# Antibody Fv substitutions at the ThiS interface

The binder covered a largely acidic surface of the bacterial thiamine biosynthesis protein ThiS, made up of a strand, a helix and the adjoining loops. All structures and binding effects were predicted by computer, not measured.

Target sequence: MITVDDKKIEWFDGMSVADMLEDMEHTEFCAAVRLNSRIVSSPNFSATRIPDHSIIQTLPLIAGG

Starting Fv: VH: EVQLVESGGGLVQPGGSLRLSCAASGFTSSNIRMHWVRQAPGKGLEWVAYINARWGSTSYADSVKGRFTISADTSKNTAYLQMNSLRAEDTAVYYCARNIYYDDGGYISYRSRPFAYWGQGTLVTVSS VL: DIQMTQSPSSLSASVGDRVTITCRASQSIYDYVAWYQQKPGKAPKLLIYSASKLQSGVPSRFSGSRSGTDFTLTISSLQPEDFATYYCQQQGRRSSTFGQGTKVEIK

Predicted structure:
């Protein structure tokens, strides 16, 4: 399990940030995420793997919610 | 209200081609996430293909890989199934279906996304 | 590949009977099973998701349960409108597998 915006989501080995966003609703406009303590922007979503038990926050492009 | 409408079914000869459409309306998401499921006459349900247009993900059943292509036009809220090299065993009613995400006490699994919405189906008959 | 083995293939029961349909997964899939009802000439209708959760608008006589890799759909008191074929489904991340179906006939 990983935690994304206080929701628990099933993790699998090799899961990328792009995979995580596909498995969520309403991520069409997500421009970046905080993966534990680092910021990952959208050009790096497919290349960035998520460790199990990670804590992630989605960051909207407009910084609003 | 949420609605899925399939079209494009018909009679086609073996080796022929046909394109099915699934028009969606009433969904709040601008993304197209859709499955095709088929049912041969008197038989059970068989999953065929999946698309998530926003993330560019596709998947196919082994029975159709290399012959069928799923695609989407988000400006028309429509998914497509291009069926090539058709065989008699492809004769079926083709349904489009959309899974939805259920929040189960703050826990979300991609496998907890049942097919809550179905079209009424379009018949494809592959016969000489 | 995950296989869903559904049994029985058909059954006959009387109005008011308790009906049980079973689906066995070929490996552990936790609670990731849905159940559908399909009437002749109609699209399938979602009844149960996450093994035991009742879909909105579905009568409470329908229930689902799990014991290990065995999943059960129960109709507590069969009604005439419950004549249909029932399917279990395993949902993969980008794919799906259905059981073979159980035809329920009412006497």

Numbering runs sequentially along each chain. Binder residues are marked heavy or light, and unmarked residues belong to ThiS.

## 1. Heavy I108M/R113Y, light R93H

Model output for heavy I108M/R113Y with light R93H was greatly impaired binding relative to the starting design. Light R93 had formed salt bridges with target D19, E22 and D23, while heavy I108 lay against K7 and heavy R113 against D23. The variant could not be placed reliably. Histidine, short and mostly neutral, probably suited the acidic cluster poorly.

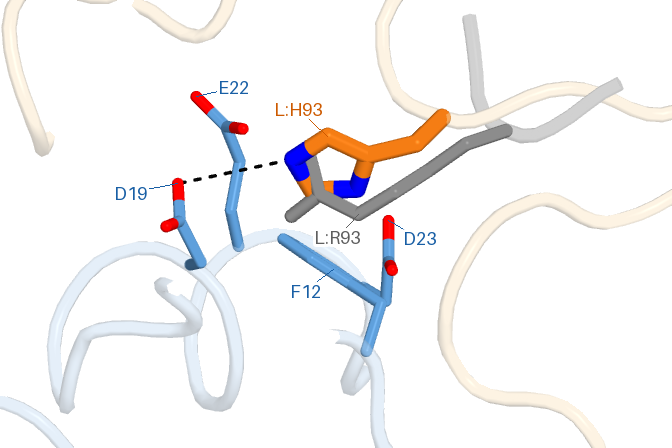
Light R93H, with the old side chain gray, the new one orange, and target F12, D19, E22 and D23 blue. The close-ups each come from a single predicted structure, whose polar contacts are dashed; some don't hold up in repeat predictions, and the text doesn't count them.

## 2. Heavy W55I/S109Y/R113Y

When heavy W55I/S109Y/R113Y was introduced, predicted binding weakened sharply. Heavy W55 had covered target L21, E22 and F45, and heavy S109 and R113 had hydrogen-bonded to E10 and the D23 backbone, respectively. No dependable complex emerged. Isoleucine may have been too small to replace the indole, or the tyrosines may have fitted badly.

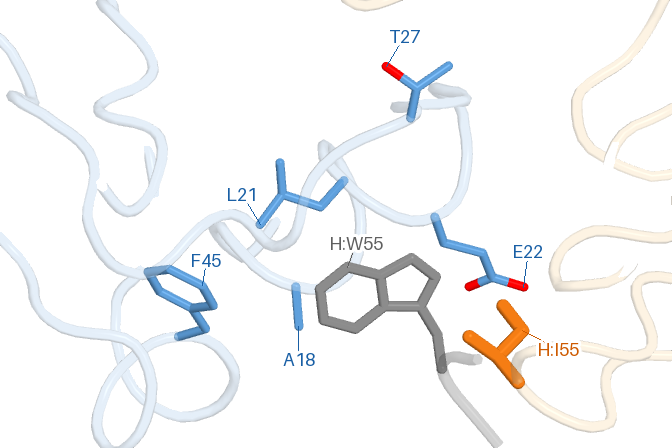
Heavy W55I beside target A18, L21, E22, T27 and F45.

## 3. Heavy S109G, light R93T/R94T

Making heavy S109G with light R93T/R94T sent computed binding far down. Both CDR-L3 arginines had paired with target D19 and E22, and the serine had bonded to E10. The new arrangement was uncertain, but losing so much positive charge opposite an acidic helix was a plausible cause.

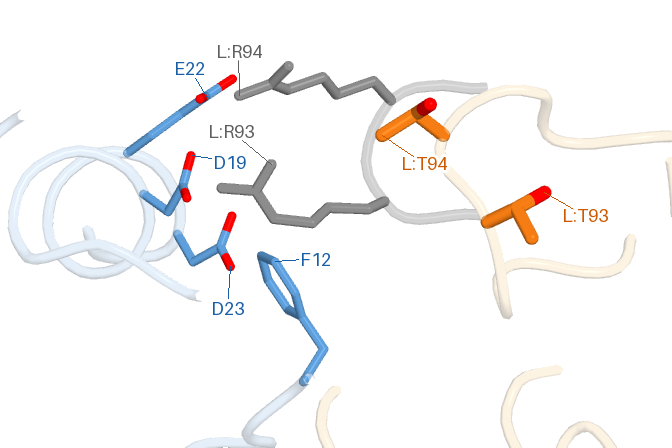
Light R93T/R94T laid onto the earlier pose, with target F12, D19, E22 and D23.

## 4. Heavy I108V, light R93Y

For heavy I108V with light R93Y, the model returned much poorer binding. Its placement of the variant was unreliable. Valine could in principle keep the backbone bond from heavy I108 to target K8, whereas tyrosine could not reproduce the salt bridges of light R93, making that substitution the likelier culprit.

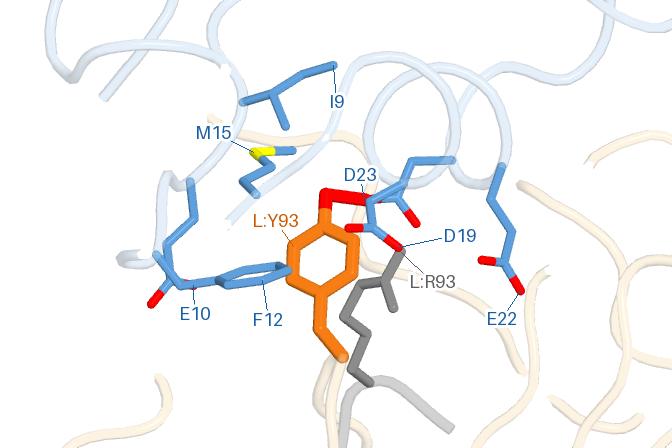
Light R93Y among target I9, E10, F12, M15, D19, E22 and D23.

## 5. Heavy T28Y, light Y32K

With heavy T28Y and light Y32K introduced, binding was predicted to weaken greatly. Heavy T28 had only grazed target H26, while light Y32 had rested on E10 and hydrogen-bonded to it. Lysine might seem a natural partner for glutamate, and without a trustworthy structure the loss remained unexplained.

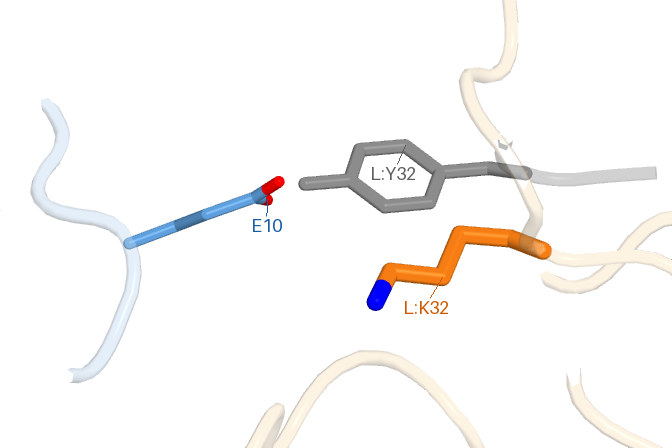
Light Y32K next to target E10.

## 6. Heavy G106A, light R93K/R94L

Making heavy G106A with light R93K/R94L lowered modelled binding steeply. The glycine had bonded backbone to backbone with target K8, and the arginines had engaged the acidic helix. New contacts could not be assigned. Keeping a positive charge at light 93 was not enough in this combination, perhaps because lysine bridges several carboxylates less readily than arginine.

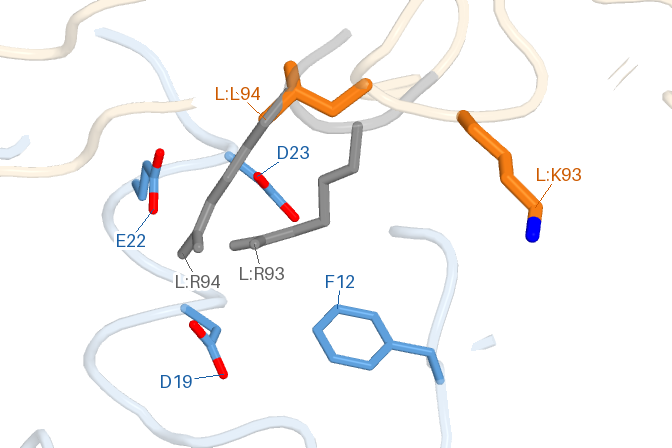
Light R93K/R94L superimposed on the earlier pose, with target F12, D19, E22 and D23.

## 7. Heavy R54K/T58I/Y102I

Model output for heavy R54K/T58I/Y102I was greatly improved binding, and this variant replaced the starting design as the current lead. Like the arginine, heavy K54 lay against target E28 and bonded to its backbone. Heavy positions 58 and 102 made no lasting target contact before or after, but heavy I108 gained packing against I9. The substitutions may have settled CDR-H3 along the target strand, though none could be credited individually.

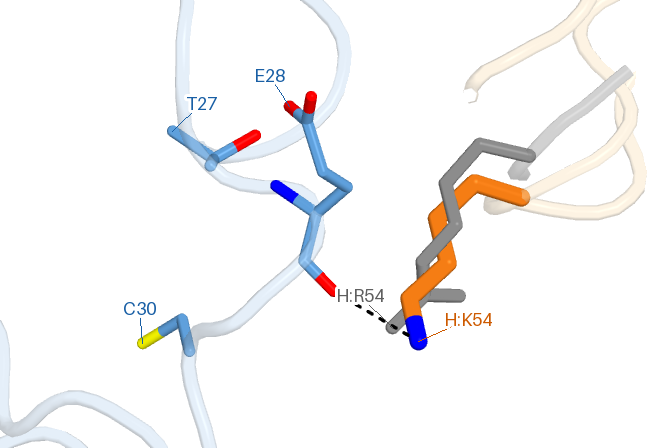
Heavy R54K near target T27, E28 and C30.

## 8. Heavy M34I, light D31N/R94F

When heavy M34I and light D31N/R94F were introduced, predicted binding stayed about the same, so the current lead was retained. Light F94 traded salt bridges with target D19 and E22 for packing against E22, and heavy N52 gained a hydrogen bond to E22. The other substituted sites had no consistent target contact. The charge at light 94 therefore appeared replaceable.

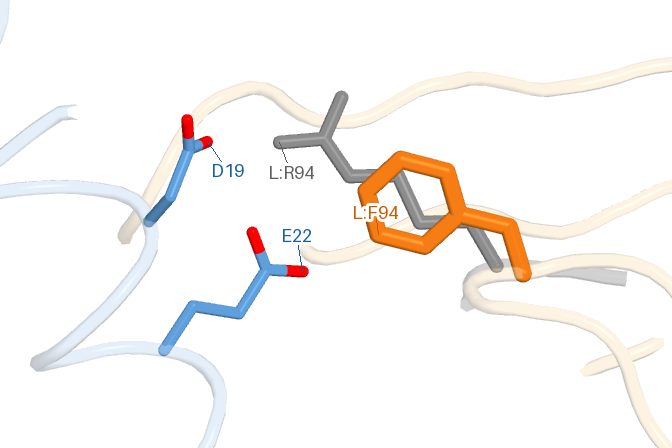
Light R94F beside target D19 and E22.

## 9. Heavy G106R/Y107L/Y110G

Making heavy G106R/Y107L/Y110G drove computed binding far below the current lead. Heavy R106 kept the backbone bond to target K8, but heavy L107 no longer reached E10, and heavy G110 gave up packing against E10 and F12. Hydrogen bonds from heavy I108 and S109 to E10 also disappeared. The aromatic rings had probably helped brace the loop there.

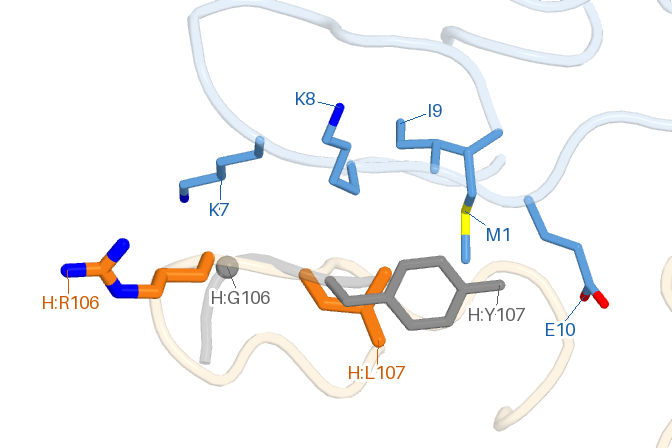
Heavy G106R/Y107L with target M1, K7, K8, I9 and E10.

## 10. Heavy I108N/Y110H/R111K

For heavy I108N/Y110H/R111K, the model gave severely impaired binding. In the current lead, heavy I108 touched target K7 and I9, heavy Y110 covered E10 and F12, and heavy R111 formed a salt bridge with E10. The variant had no well-defined position, and its more polar replacements may have undermined that packing.

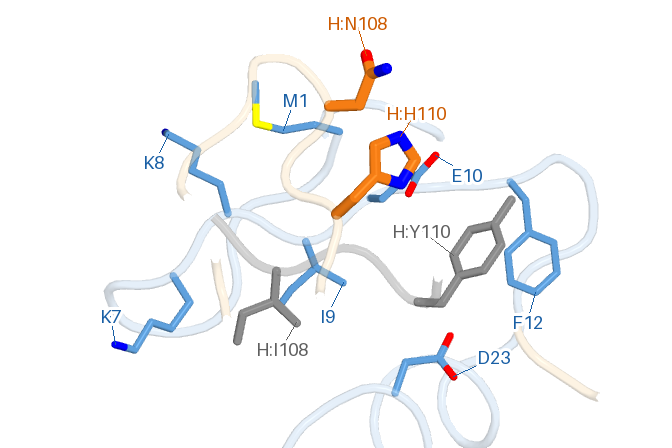
Heavy I108N/Y110H overlaid on the earlier pose, with target M1, K7, K8, I9, E10, F12 and D23.

## 11. Heavy Y107T/R111D

Once heavy Y107T/R111D was introduced, expected binding weakened drastically. Threonine removed a ring that had rested on target M1, K8 and E10, and aspartate reversed a charge that had paired with E10. Repulsion seemed plausible, although no reliable complex was available to support it.

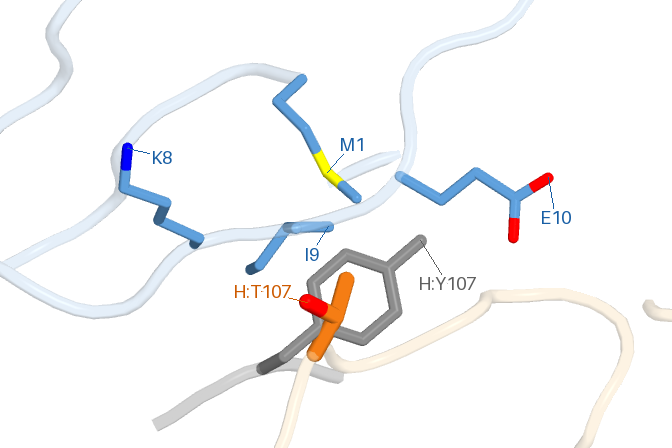
Heavy Y107T with target M1, K8, I9 and E10.

## 12. Heavy Y101S/G106E/I108L

Making heavy Y101S/G106E/I108L cut predicted binding sharply. Heavy S101 formed hydrogen bonds to target E25, and heavy E106 added a salt bridge to K8. However, the tyrosine's contacts with E22, D23 and M24 vanished, heavy L108 shifted its packing from K7 and I9 to M24, and heavy positions 108 and 109 lost their bonds to E10. The new polar contacts apparently could not offset a poorer fit.

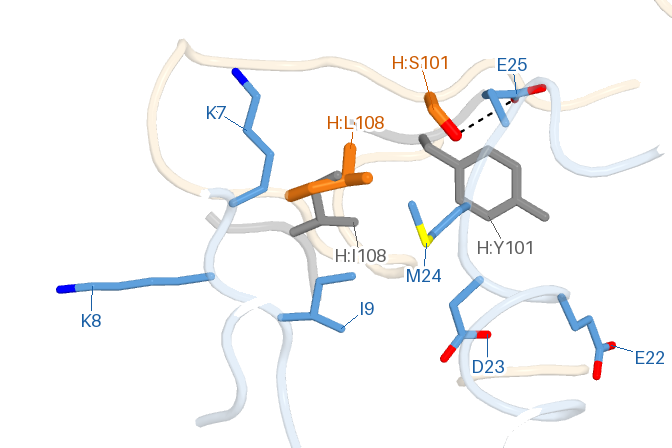
Heavy Y101S/I108L with target K7, K8, I9, E22, D23, M24 and E25.

## 13. Heavy S29L/R111K, light Y32Q

Model output for heavy S29L/R111K with light Y32Q was much weaker binding. Leucine removed the hydroxyl that bonded to target E28, and lysine replaced the arginine paired with E10. Light Y32 had no persistent target contact in the current lead. The heavy substitutions thus seemed the likelier causes, though the variant's placement was unresolved.

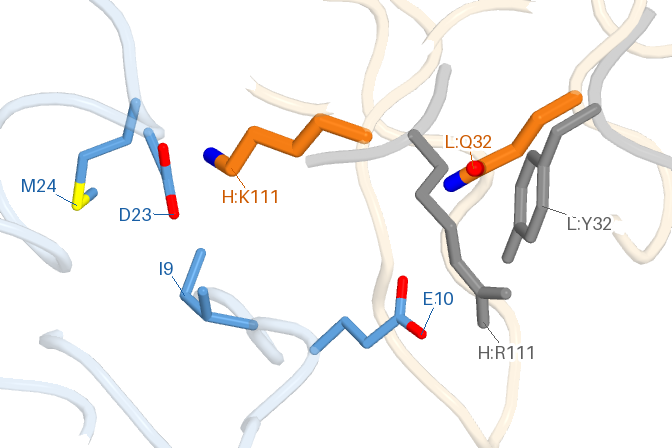
Heavy R111K and light Y32Q laid onto the earlier pose, with target I9, E10, D23 and M24.

## 14. Heavy N99D, light Q91K/R94F

When heavy N99D and light Q91K/R94F were introduced, modelled binding improved, and the variant became the current lead. Light F94 again exchanged its salt bridges for packing against target E22, and heavy N52 again bonded to E22. Heavy W55 gained contact with A18 and lost it with T27. Heavy D99 and light K91, like their predecessors, made no steady contact with ThiS. Comparison with trial 8 suggested that they helped indirectly, but neither was tested alone.

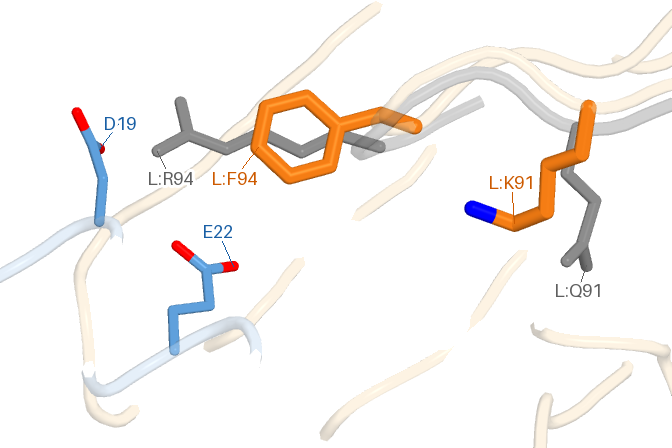
Light Q91K/R94F with target D19 and E22.

## 15. Heavy S112N, light Y30G

Making heavy S112N with light Y30G raised predicted binding, and both were carried into the current lead. Neither position engaged ThiS consistently before or after, so the contacts did not explain the gain.

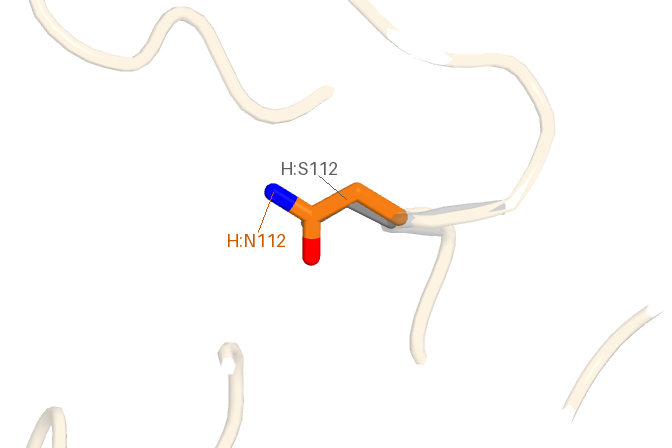
Heavy S112N, with no target residue close enough to draw.

## 16. Heavy W55Q/Y107Q, light R93N

For heavy W55Q/Y107Q with light R93N, the model returned far poorer binding, and the current lead stood. Neutral amides replaced the indole over target A18, L21, E22 and F45, the ring over M1 and K8, and the arginine at the acidic cluster. No credible pose resulted, and any of these losses could have been responsible.

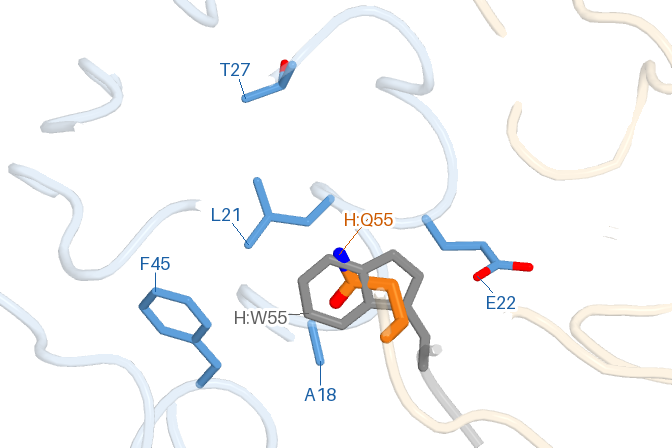
Heavy W55Q beside target A18, L21, E22, T27 and F45.

## The resulting design

The best design came from trial 15 and carried heavy R54K/T58I/N99D/Y102I/S112N and light Y30G/Q91K/R94F. It was predicted to bind far better than the starting Fv, with a confidently modelled interface.

Final Fv: VH: EVQLVESGGGLVQPGGSLRLSCAASGFTSSNIRMHWVRQAPGKGLEWVAYINAKWGSISYADSVKGRFTISADTSKNTAYLQMNSLRAEDTAVYYCARDIYIDDGGYISYRNRPFAYWGQGTLVTVSS VL: DIQMTQSPSSLSASVGDRVTITCRASQSIGDYVAWYQQKPGKAPKLLIYSASKLQSGVPSRFSGSRSGTDFTLTISSLQPEDFATYYCQQKGRFSSTFGQGTKVEIK

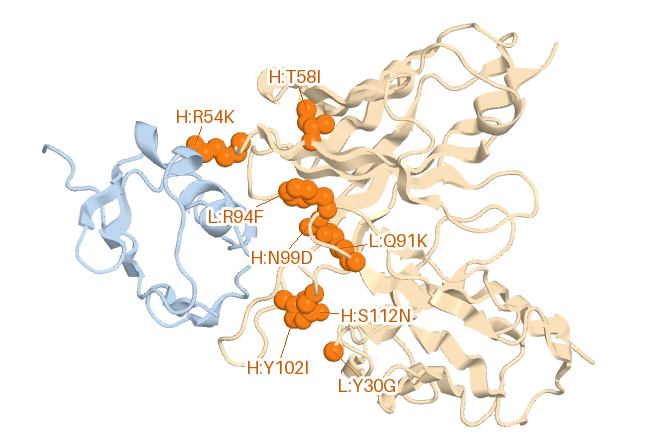
The whole final complex, with ThiS pale blue, the binder pale orange and side chains that differ from the start as orange spheres.

## What ThiS wants from a binder

At the acidic helix, the predictions favored arginine at light 93, bridging target D19, E22 and D23, while light 94 accepted phenylalanine as well as arginine. Heavy Y50, N52 and S57 supplied hydrogen bonds to E22, and the large aromatics heavy W55 and Y101 covered the neighboring surface. Target E28 was met by the hydroxyl of heavy S29 and a long basic side chain at heavy 54.

Along the strand, the favored designs paired the backbone of heavy G106 and I108 with the target's. Heavy Y107, I108 and Y110 provided aromatic and branched nonpolar packing, heavy S109 and R111 held E10, and acidic heavy D103 met K7.

The predictions argued against replacing light R93, shrinking the contacting aromatics or disturbing the partners of E10, although these changes were only tested in combination. Predicted gains came from keeping that core and substituting mostly at positions outside direct contact.